# Substitutions in a minibinder against the relaxosome protein MobC

The target was the plasmid mobilization relaxosome protein MobC, from Bacillota.

Target sequence: MEKQITKKCTARQNRTFRLSEYELRKLSEDAKAAGMNESKYLRELIVHGGVDVTHVEDRRNLIRQISGIATNINQMAKHCNESKWFGNVDVLKMTRALEEVIKLMKQLVERWR

Starting binder: MSEFEEFFDENFGEFSDEKIDELDEILEKLYEAMAAKNGKKAVEFIEEWKELRKKVKERNSEDRFRLLMEIAQFLIRVMNFLAQ

Predicted complex (target, then binder):
Amino acid sequence: MEKQITKKCTARQNRTFRLSEYELRKLSEDAKAAGMNESKYLRELIVHGGVDVTHVEDRRNLIRQISGIATNINQMAKHCNESKWFGNVDVLKMTRALEEVIKLMKQLVERWR
Amino acid sequence: MSEFEEFFDENFGEFSDEKIDELDEILEKLYEAMAAKNGKKAVEFIEEWKELRKKVKERNSEDRFRLLMEIAQFLIRVMNFLAQ
């Protein structure tokens, strides 16, 4: 078991950032539930919680997949709007694209938890 | 071609019924994520979904492609909203 080396408490520095109204309420409520002031709660999150690096890369992969499907769907919509012609192959492609969208939305549900 | 149209008509019917229920559950589960970013936008998305769901139940097969496009474009907007 590896212990993290604790930095000096007297080395604290100020940093200013903005939070939305929801973020402020959540910070206040979560800190209160944890029995901490907000400053201490944030420091604990930074030290022990943090942003999951694998989650960031997975989010970028998801965004790329969403963009790819969106491009395909928008191209199909443009084709049908400019041409008054589309066949059963185009409809089948759209159905498959919708199934891919649903698959990605299910991944979002799982990851958001 | 006639065989292909028959296959599609059958699949879209099943797609509409099964996928509408599935999407309704998915969007319900994503509501908290949407509301965490913007509560007003989350309500707007859910209300728009309800209108799309109503259209699916009222539409015949002649509008299937337009309905598929509307549903797909709506879902892309939701996913883009959540991904940002």
């Amino acid at each position: 078991m590896e212990k993290q080396i604790t930095k000096k408490c007297t080395a604290r520095q100020n940093r200013t950032f903005r939070l939305s109204e929801y973020e402020l309420r959540k910070l206040s409520e979560d800190a209160k539930a944890a029995g901490m002031n907000e400053s201490k709660y944030l420091r604990e999150l930074i030290v022990h919680g943090g942003v999951d690096v694998t989650h960031v890369e997975d989010r970028r992969n998801l965004i790329r997949q969403i963009s790819g499907i969106a491009t395909n769907i928008n191209q199909m919509a443009k084709h049908c709007n400019e041409s008054k012609w589309f066949g059963n192959v185009d409809v089948l492609k759209m159905t498959r694209a919708l199934e891919e969208v649903i698959k990605l939305m299910k991944q979002l549900v799982e990851r958001w938890r | 071609m006639s065989e292909f149209e028959e296959f599609f008509d059958e699949n879209f019917g099943e797609f509409s019924d099964e996928k509408i229920d599935e999407l309704d559950e998915i969007l319900e589960k994503l509501y908290e994520a949407m509301a965490a970013k913007n509560g007003k936008k989350a309500v707007e998305f859910i209300e728009e979904w309800k209108e799309l769901r109503k259209k699916v139940k009222e539409r015949n097969s002649e509008d299937r492609f337009r309905l598929l496009m509307e549903i797909a474009q709506f879902l892309i907007r939701v996913m883009n909203f959540l991904a940002q």

All structures and binding changes described here were computed predictions rather than laboratory measurements.

## Round 1: Phe7Leu, Phe8Val and Met79Phe

Carrying Phe7Leu, Phe8Val and Met79Phe, the binder was predicted to bind less readily than the starting design, which remained the incumbent. In the binder's N-terminal loop, residue 7 moved from target Leu92 to Val91, which residue 8 still touched. On helix 3, Phe79 reached target Leu62 and Ile63 but gave up the methionine's contacts with Val101 and Leu104. That may have been a poor trade, although the loop substitutions could equally have been responsible.

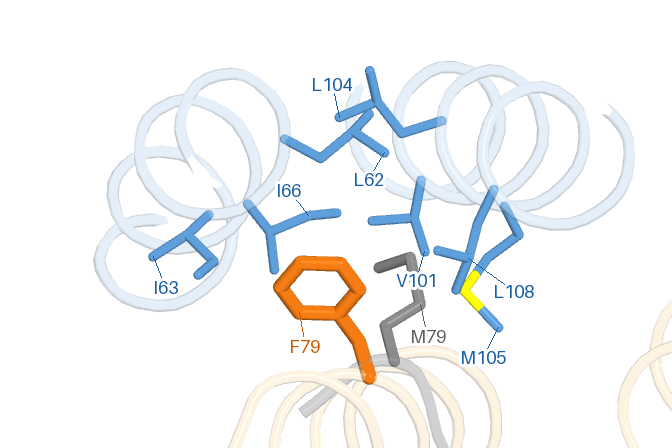
Met79Phe, with the old side chain gray, the new one orange, and target residues including Leu62, Ile63, Val101 and Leu104 blue. The close-ups each come from a single predicted structure, whose polar contacts are dashed; the text follows the consensus of the predictions, so the two can differ.

## Round 2: Phe4Glu and Leu68Phe

After Phe4Glu and Leu68Phe, the binder was expected to hold the target far more loosely than the incumbent did. Its loop residue Phe4 had only grazed target Asn88, whereas Leu68 on helix 3 had packed against target Met94 and Leu98. The variant could not be placed reliably, so crowding by the new ring was only a guess.

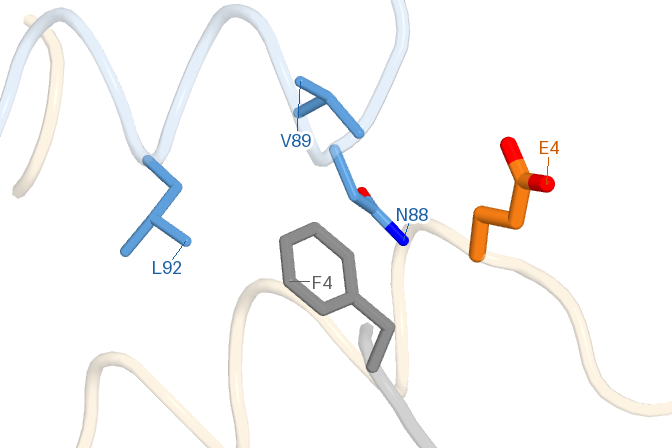
Phe4Glu, with the variant laid onto the earlier pose beside target Asn88, Val89 and Leu92.

## Round 3: Phe8Leu and Asp17Asn

By the model's reckoning, the variant with Phe8Leu and Asp17Asn was a much weaker binder than the incumbent. Leu8 did not keep the ring's contact with target Val91, and residue 17 on helix 1 had no stable partner in either form. Packing against target Met94, Met105 and Leu108 also disappeared, a wider loss that the local changes did not readily explain.

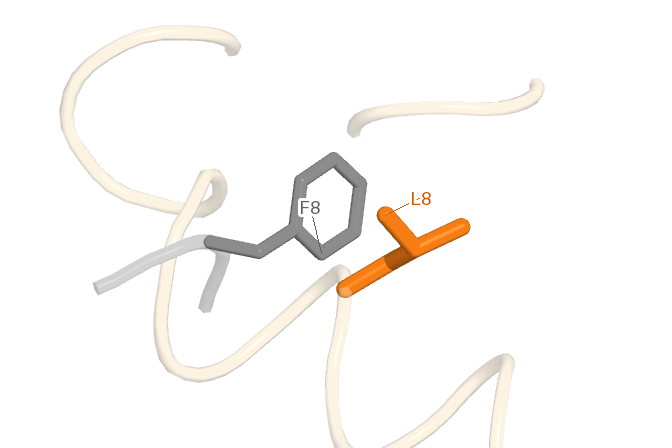
Phe8Leu, with the old binder laid onto the new pose and no target residue near enough to draw.

## Round 4: Phe65Ile

For the Phe65Ile variant, predicted affinity fell steeply relative to the incumbent. On helix 3, Phe65 had lain against target Cys80, Phe86, Asp90, Val91 and Met94, and with isoleucine no convincing binding mode emerged. The beta-branched side chain presumably had an unsuitable shape for this largely hydrophobic patch.

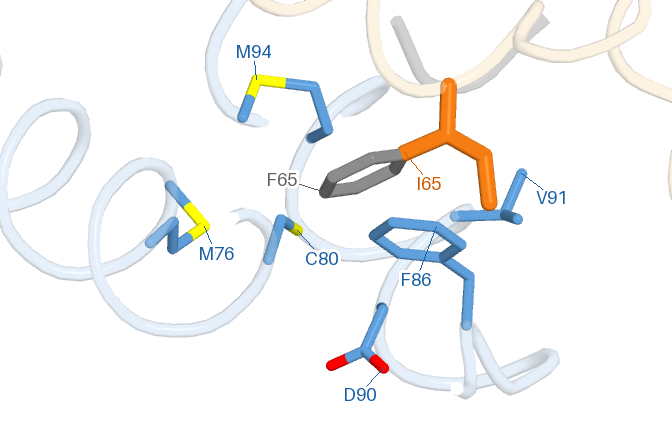
Phe65Ile among target residues including Cys80, Phe86, Val91 and Met94.

## Round 5: Ile76Val

Computed binding after Ile76Val deteriorated sharply. Ile76 on helix 3 had rested on target Ala70 and Ile73, but valine found no lasting contact. The binder shifted, and helix 1 lost packing against target Met105, Leu108 and Trp112. Only one carbon was removed, which suggested that the reach of isoleucine helped seat the binder.

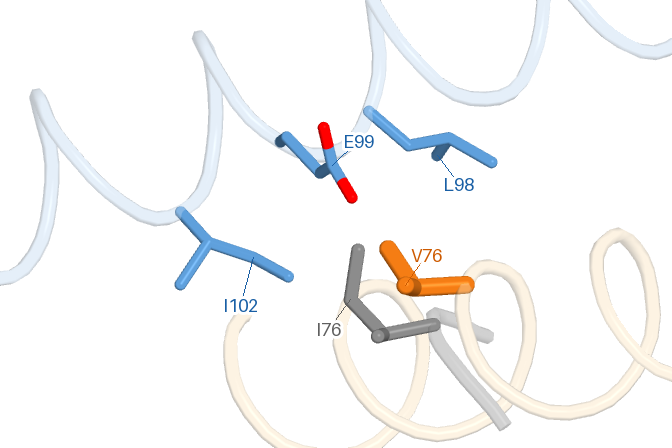
Ile76Val, with the old binder laid onto the new pose and target Leu98, Glu99 and Ile102 drawn.

## Round 6: Phe8Asp, Glu22Asn and Leu75Ala

With Phe8Asp, Glu22Asn and Leu75Ala, the binder was predicted to engage the target much less readily. Asp8 left target Val91, Asn22 on helix 1 lacked the salt bridge to target Lys106, and Ala75 on helix 3 kept target Met105 but lost Val101. The pose also moved. Hydrophobic surface and a charge pair went together, so their costs could not be separated.

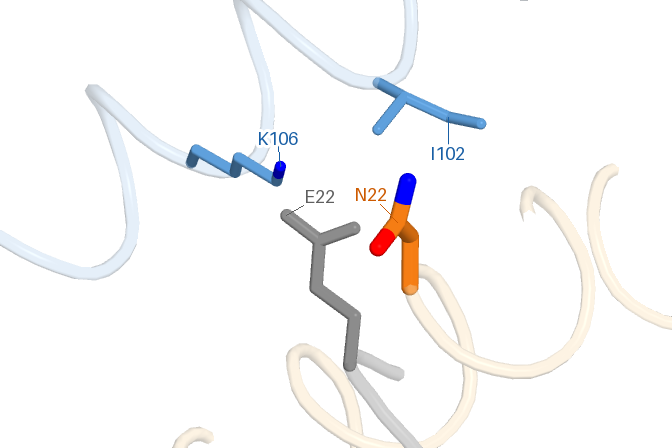
Glu22Asn near target Ile102 and Lys106, with the old binder laid onto the new pose.

## Round 7: Leu68Arg and Leu75Phe

After Leu68Arg and Leu75Phe, the modelled hold on the target was far looser than the incumbent's. Arg68 lost the leucine's packing against target Met94 and Leu98, plausibly because that apolar surface offered its charge no partner. Despite its size, Phe75 retained only target Met105, dropping Val101.

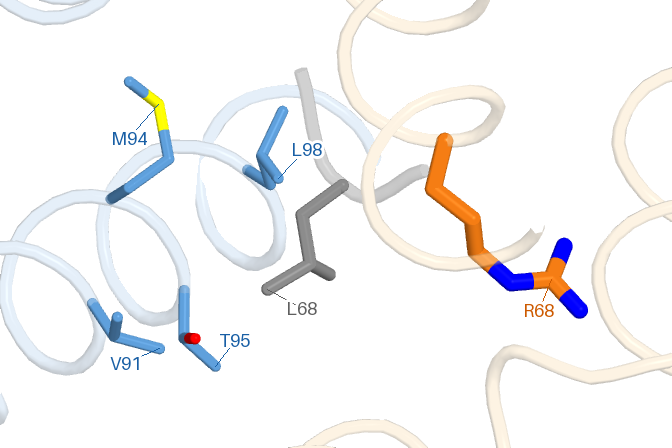
Leu68Arg with target Val91, Met94, Thr95 and Leu98.

## Round 8: Ala33Asp and Ile71Ala

The model judged the variant with Ala33Asp and Ile71Ala a weaker binder than the incumbent. Ala33 on helix 1 had sat against target Trp112, which aspartate scarcely touched, perhaps because a carboxylate prefers water to an indole face. On helix 3, Ala71 lost a marginal contact with target Leu98. Binder Lys29 gained a backbone hydrogen bond to target Arg113, while binder Glu22 stopped packing against target Lys106.

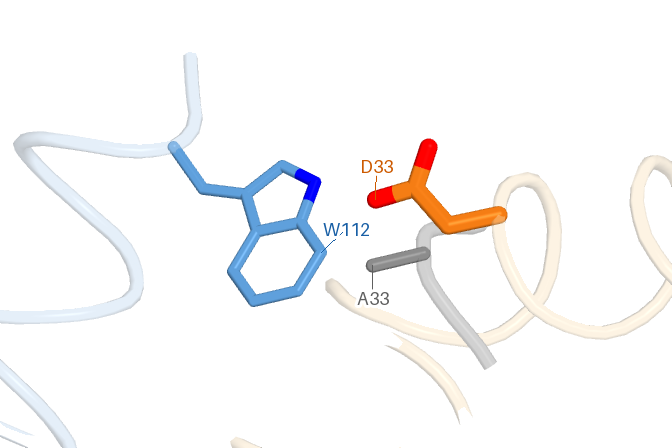
Ala33Asp beside target Trp112.

## Round 9: Phe12Leu, Leu68His and Met69Gly

For the variant with Phe12Leu, Leu68His and Met69Gly, predicted affinity rose, and it became the incumbent. Leu12 on helix 1 met target Val91, where phenylalanine had made no steady contact. His68 kept target Met94 and exchanged Leu98 packing for a hydrogen bond to Thr95. Gly69 gave up the methionine's packing against target Ala77 and Met94.

The binder shifted, bringing its Ala72 against target Ala70 and Asn74 and letting its Gln73 hydrogen-bond to that asparagine, while helix 1 lost some packing. Removing the side chain at 69 may have let helix 3 settle closer, but no substitution was tested alone.

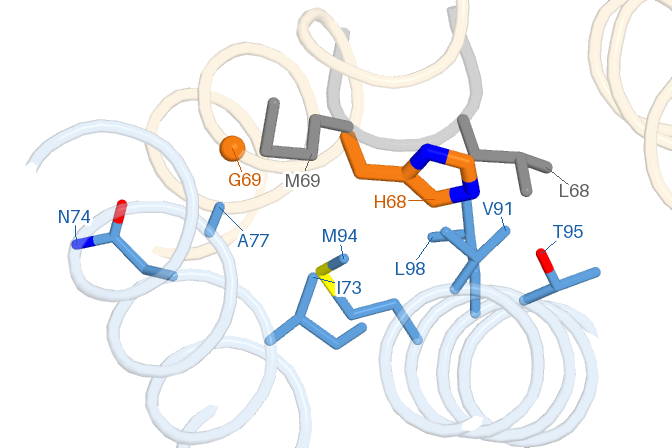
Leu68His and Met69Gly with target residues including Asn74, Ala77, Met94 and Thr95.

## Round 10: Asn11Gly

Predicted binding after Asn11Gly remained comparable, and the substitution was not kept. This loop asparagine had no persistent target contact, and glycine merely brushed target Arg96. Binder Phe8 picked up target Leu92 without evident benefit.

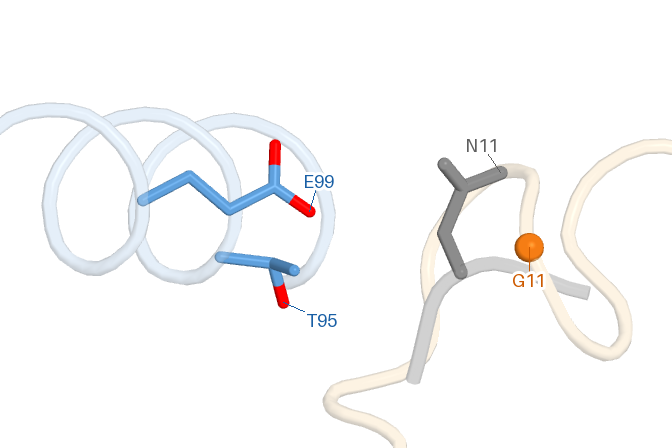
Asn11Gly with target Thr95 and Glu99.

## Round 11: Lys19Asn

Bearing Lys19Asn, the binder was expected to bind more readily, and it became the incumbent. Lys19 on helix 1 had packed against target Ile102, whereas asparagine only skimmed Glu99 and Ile102. The benefit may have arisen elsewhere, since binder Gly13 gained a backbone hydrogen bond to target Thr95 and binder His68 reached target Leu98.

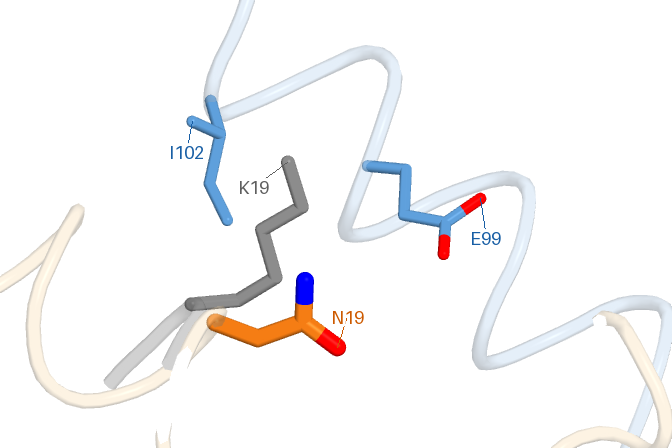
Lys19Asn with target Glu99 and Ile102.

## Round 12: Ile26Leu

After Ile26Leu, the binder was predicted to hold on more loosely than the incumbent. Leucine on helix 1 preserved the contacts with target Ile102, Met105 and Lys106 and added Val109, while binder Leu27 regained target Met105. The contacts therefore did not explain the decline.

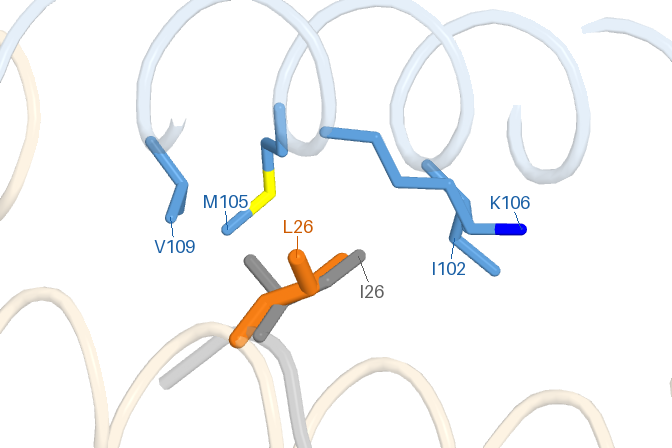
Ile26Leu with target Ile102, Met105, Lys106 and Val109.

## Round 13: Phe15Arg and Phe65Pro

By the model's reckoning, Phe15Arg with Phe65Pro made a stronger binder, and both were carried forward. On helix 1, residue 15 left target Leu98 to lie against Thr95 and form a salt bridge with Glu99, despite the like charge of nearby Arg96. Binder Leu23 took over target Leu98, and binder Leu12 packed against target Val91 and Leu92.

The incumbent's Phe65 had touched target Phe86 and Val91; proline fitted against Cys80, Phe86 and Met94. Proline is often tolerated near the start of a helix, and its compact ring may have suited this patch better than isoleucine had, though the background differed and Arg15 arrived with it.

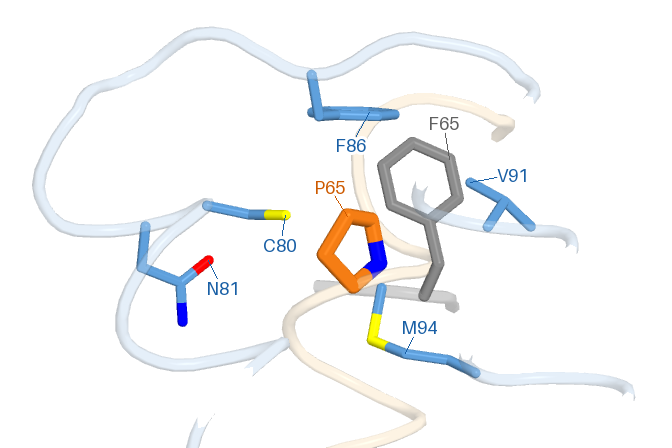
Phe65Pro with target Cys80, Asn81, Phe86, Val91 and Met94.

## Round 14: Leu12Tyr and Leu27Met

With Leu12Tyr and Leu27Met, computed affinity dropped far below the incumbent's. Leu12 had nestled among target Val91, Leu92 and Thr95, while Leu27, further along helix 1, had grazed target Met105. Neither replacement held a contact, and the binder moved, breaking its Gln73 hydrogen bond to target Asn74. Phenylalanine had also been disengaged at 12, hinting that aromatic rings fitted poorly there.

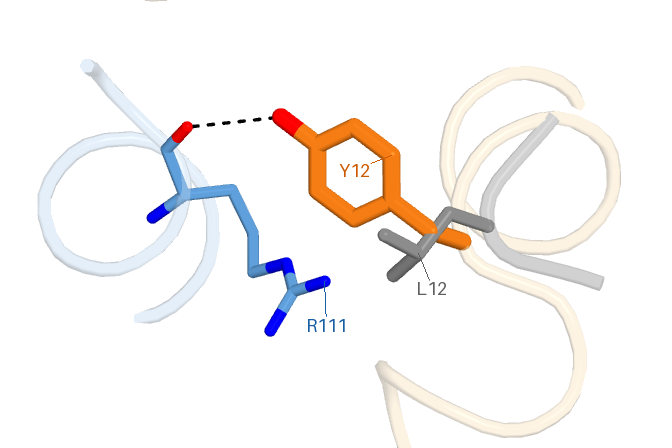
Leu12Tyr, with the old binder laid onto the new pose and target Arg111 drawn.

## Round 15: Leu12Gln, Ile71Leu and Ala72Ser

Modelled binding after Leu12Gln, Ile71Leu and Ala72Ser remained comparable, so the incumbent stayed. Gln12 lost target Leu92 but kept Val91 and hydrogen-bonded to Thr95. Ser72 preserved the alanine's packing and bonded to the backbone of target Asn74, whereas Leu71 drew back from target Leu98. The polar gains may have balanced the lost packing.

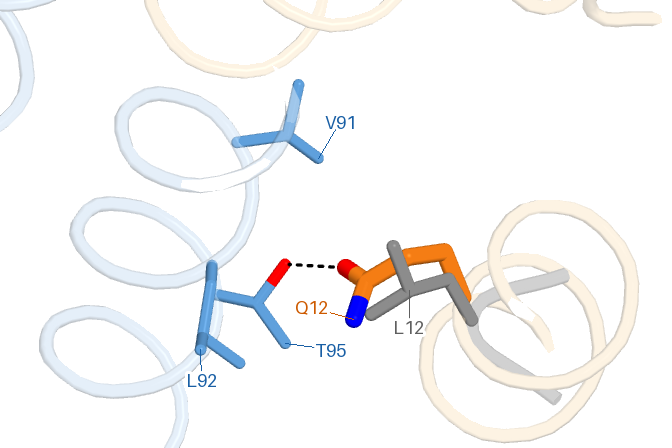
Leu12Gln near target Val91, Leu92 and Thr95, with the old binder laid onto the new pose.

## Round 16: Leu23Asn and Ala72His

Given Leu23Asn and Ala72His, the binder was predicted to bind far less readily. Leu23 on helix 1 had covered target Leu98 and Ile102, and Ala72 had fitted against target Ala70, Ile73 and Asn74. No dependable pose emerged, but either polarity at the first site or bulk at the second could have disrupted the fit.

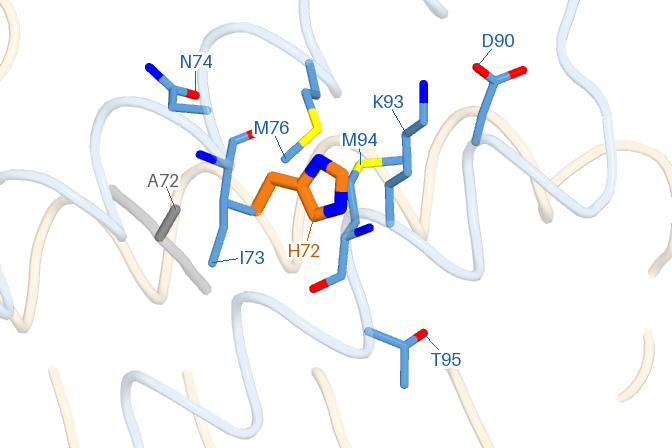
Ala72His, with the variant laid onto the earlier pose and target residues including Ile73, Asn74 and Met94 drawn.

## Round 17: Ile26Val

After Ile26Val, the binder was expected to hold on about as tightly as the incumbent, which was retained. Valine lost target Ile102 but kept Met105 and Lys106, and binder Leu27 gained target Met105. Since leucine had fared worse here, beta-branching may have mattered more than size.

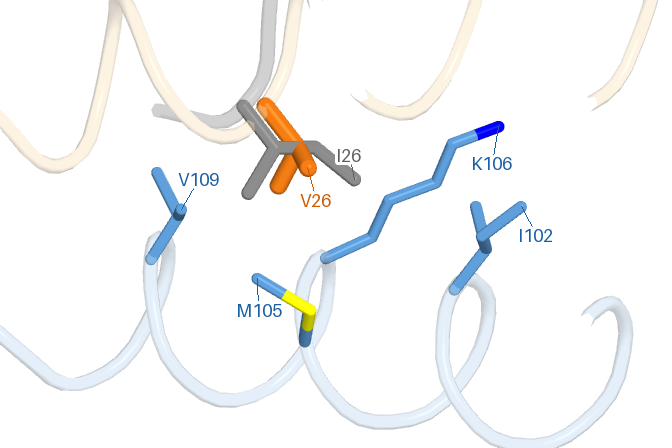
Ile26Val with target Ile102, Met105, Lys106 and Val109.

## Round 18: Ser61Leu and Gly69Phe

For the variant with Ser61Leu and Gly69Phe, predicted affinity fell sharply against the incumbent. On helix 3, Leu61 lost the serine's faint contact with target Phe86. Phe69 did pack against target Asn74 and Ala77, but binder Arg15, Leu23 and Arg64 lost their packing against target Thr95, Leu98 and Val91, respectively. The ring may have acted as a wedge, though Leu61 could have contributed.

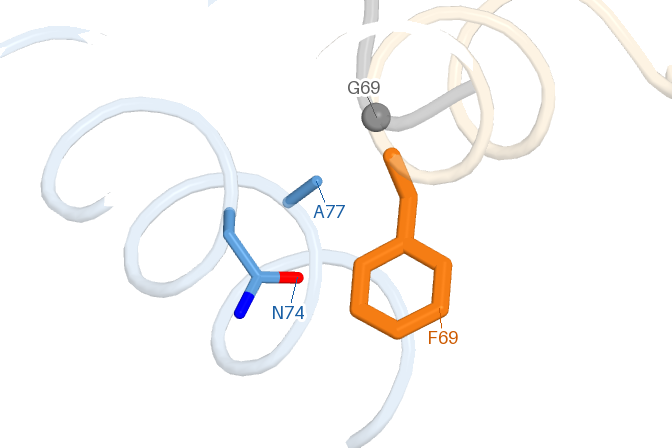
Gly69Phe with target Asn74 and Ala77.

## The best design and what MobC favored

The round 13 design was the best overall, with a confidently modelled interface and far stronger predicted binding than the start. It carried Phe12Leu, Phe15Arg, Lys19Asn, Phe65Pro, Leu68His and Met69Gly.

Final binder: MSEFEEFFDENLGERSDENIDELDEILEKLYEAMAAKNGKKAVEFIEEWKELRKKVKERNSEDRPRLHGEIAQFLIRVMNFLAQ

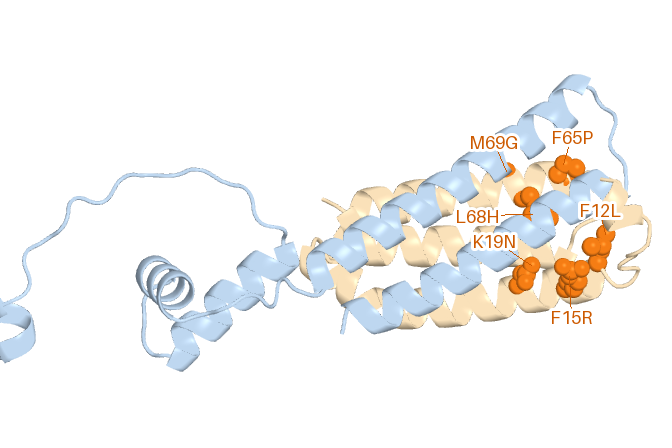
The final complex, with the target pale blue, the binder pale orange and side chains that differ from the start as orange spheres.

The predictions favored two binder helices covering the target's hydrophobic helical surface. On helix 1, that meant aliphatic side chains at 23 and 30, isoleucine or valine at 26, and alanine at 33 against target Trp112. Leucine, or possibly glutamine, suited position 12, and asparagine was preferred to lysine at 19. Binder Arg15 and Glu22 supplied charges complementary to target Glu99 and Lys106.

On helix 3, the favored combination placed Pro65 against target Phe86, His68 against target Met94 and Leu98, and small residues at 69 and 72, with Gln73 bonding to target Asn74. Binder Leu75, Ile76 and Met79 continued the hydrophobic face.

The clearest things to avoid, each tested alone, were isoleucine at 65, valine at 76 and leucine at 26. Less certainly, because they came in combinations, the predictions disfavored rings at 12, 69 and 72, arginine or phenylalanine at 68, asparagine at 23 and aspartate at 33.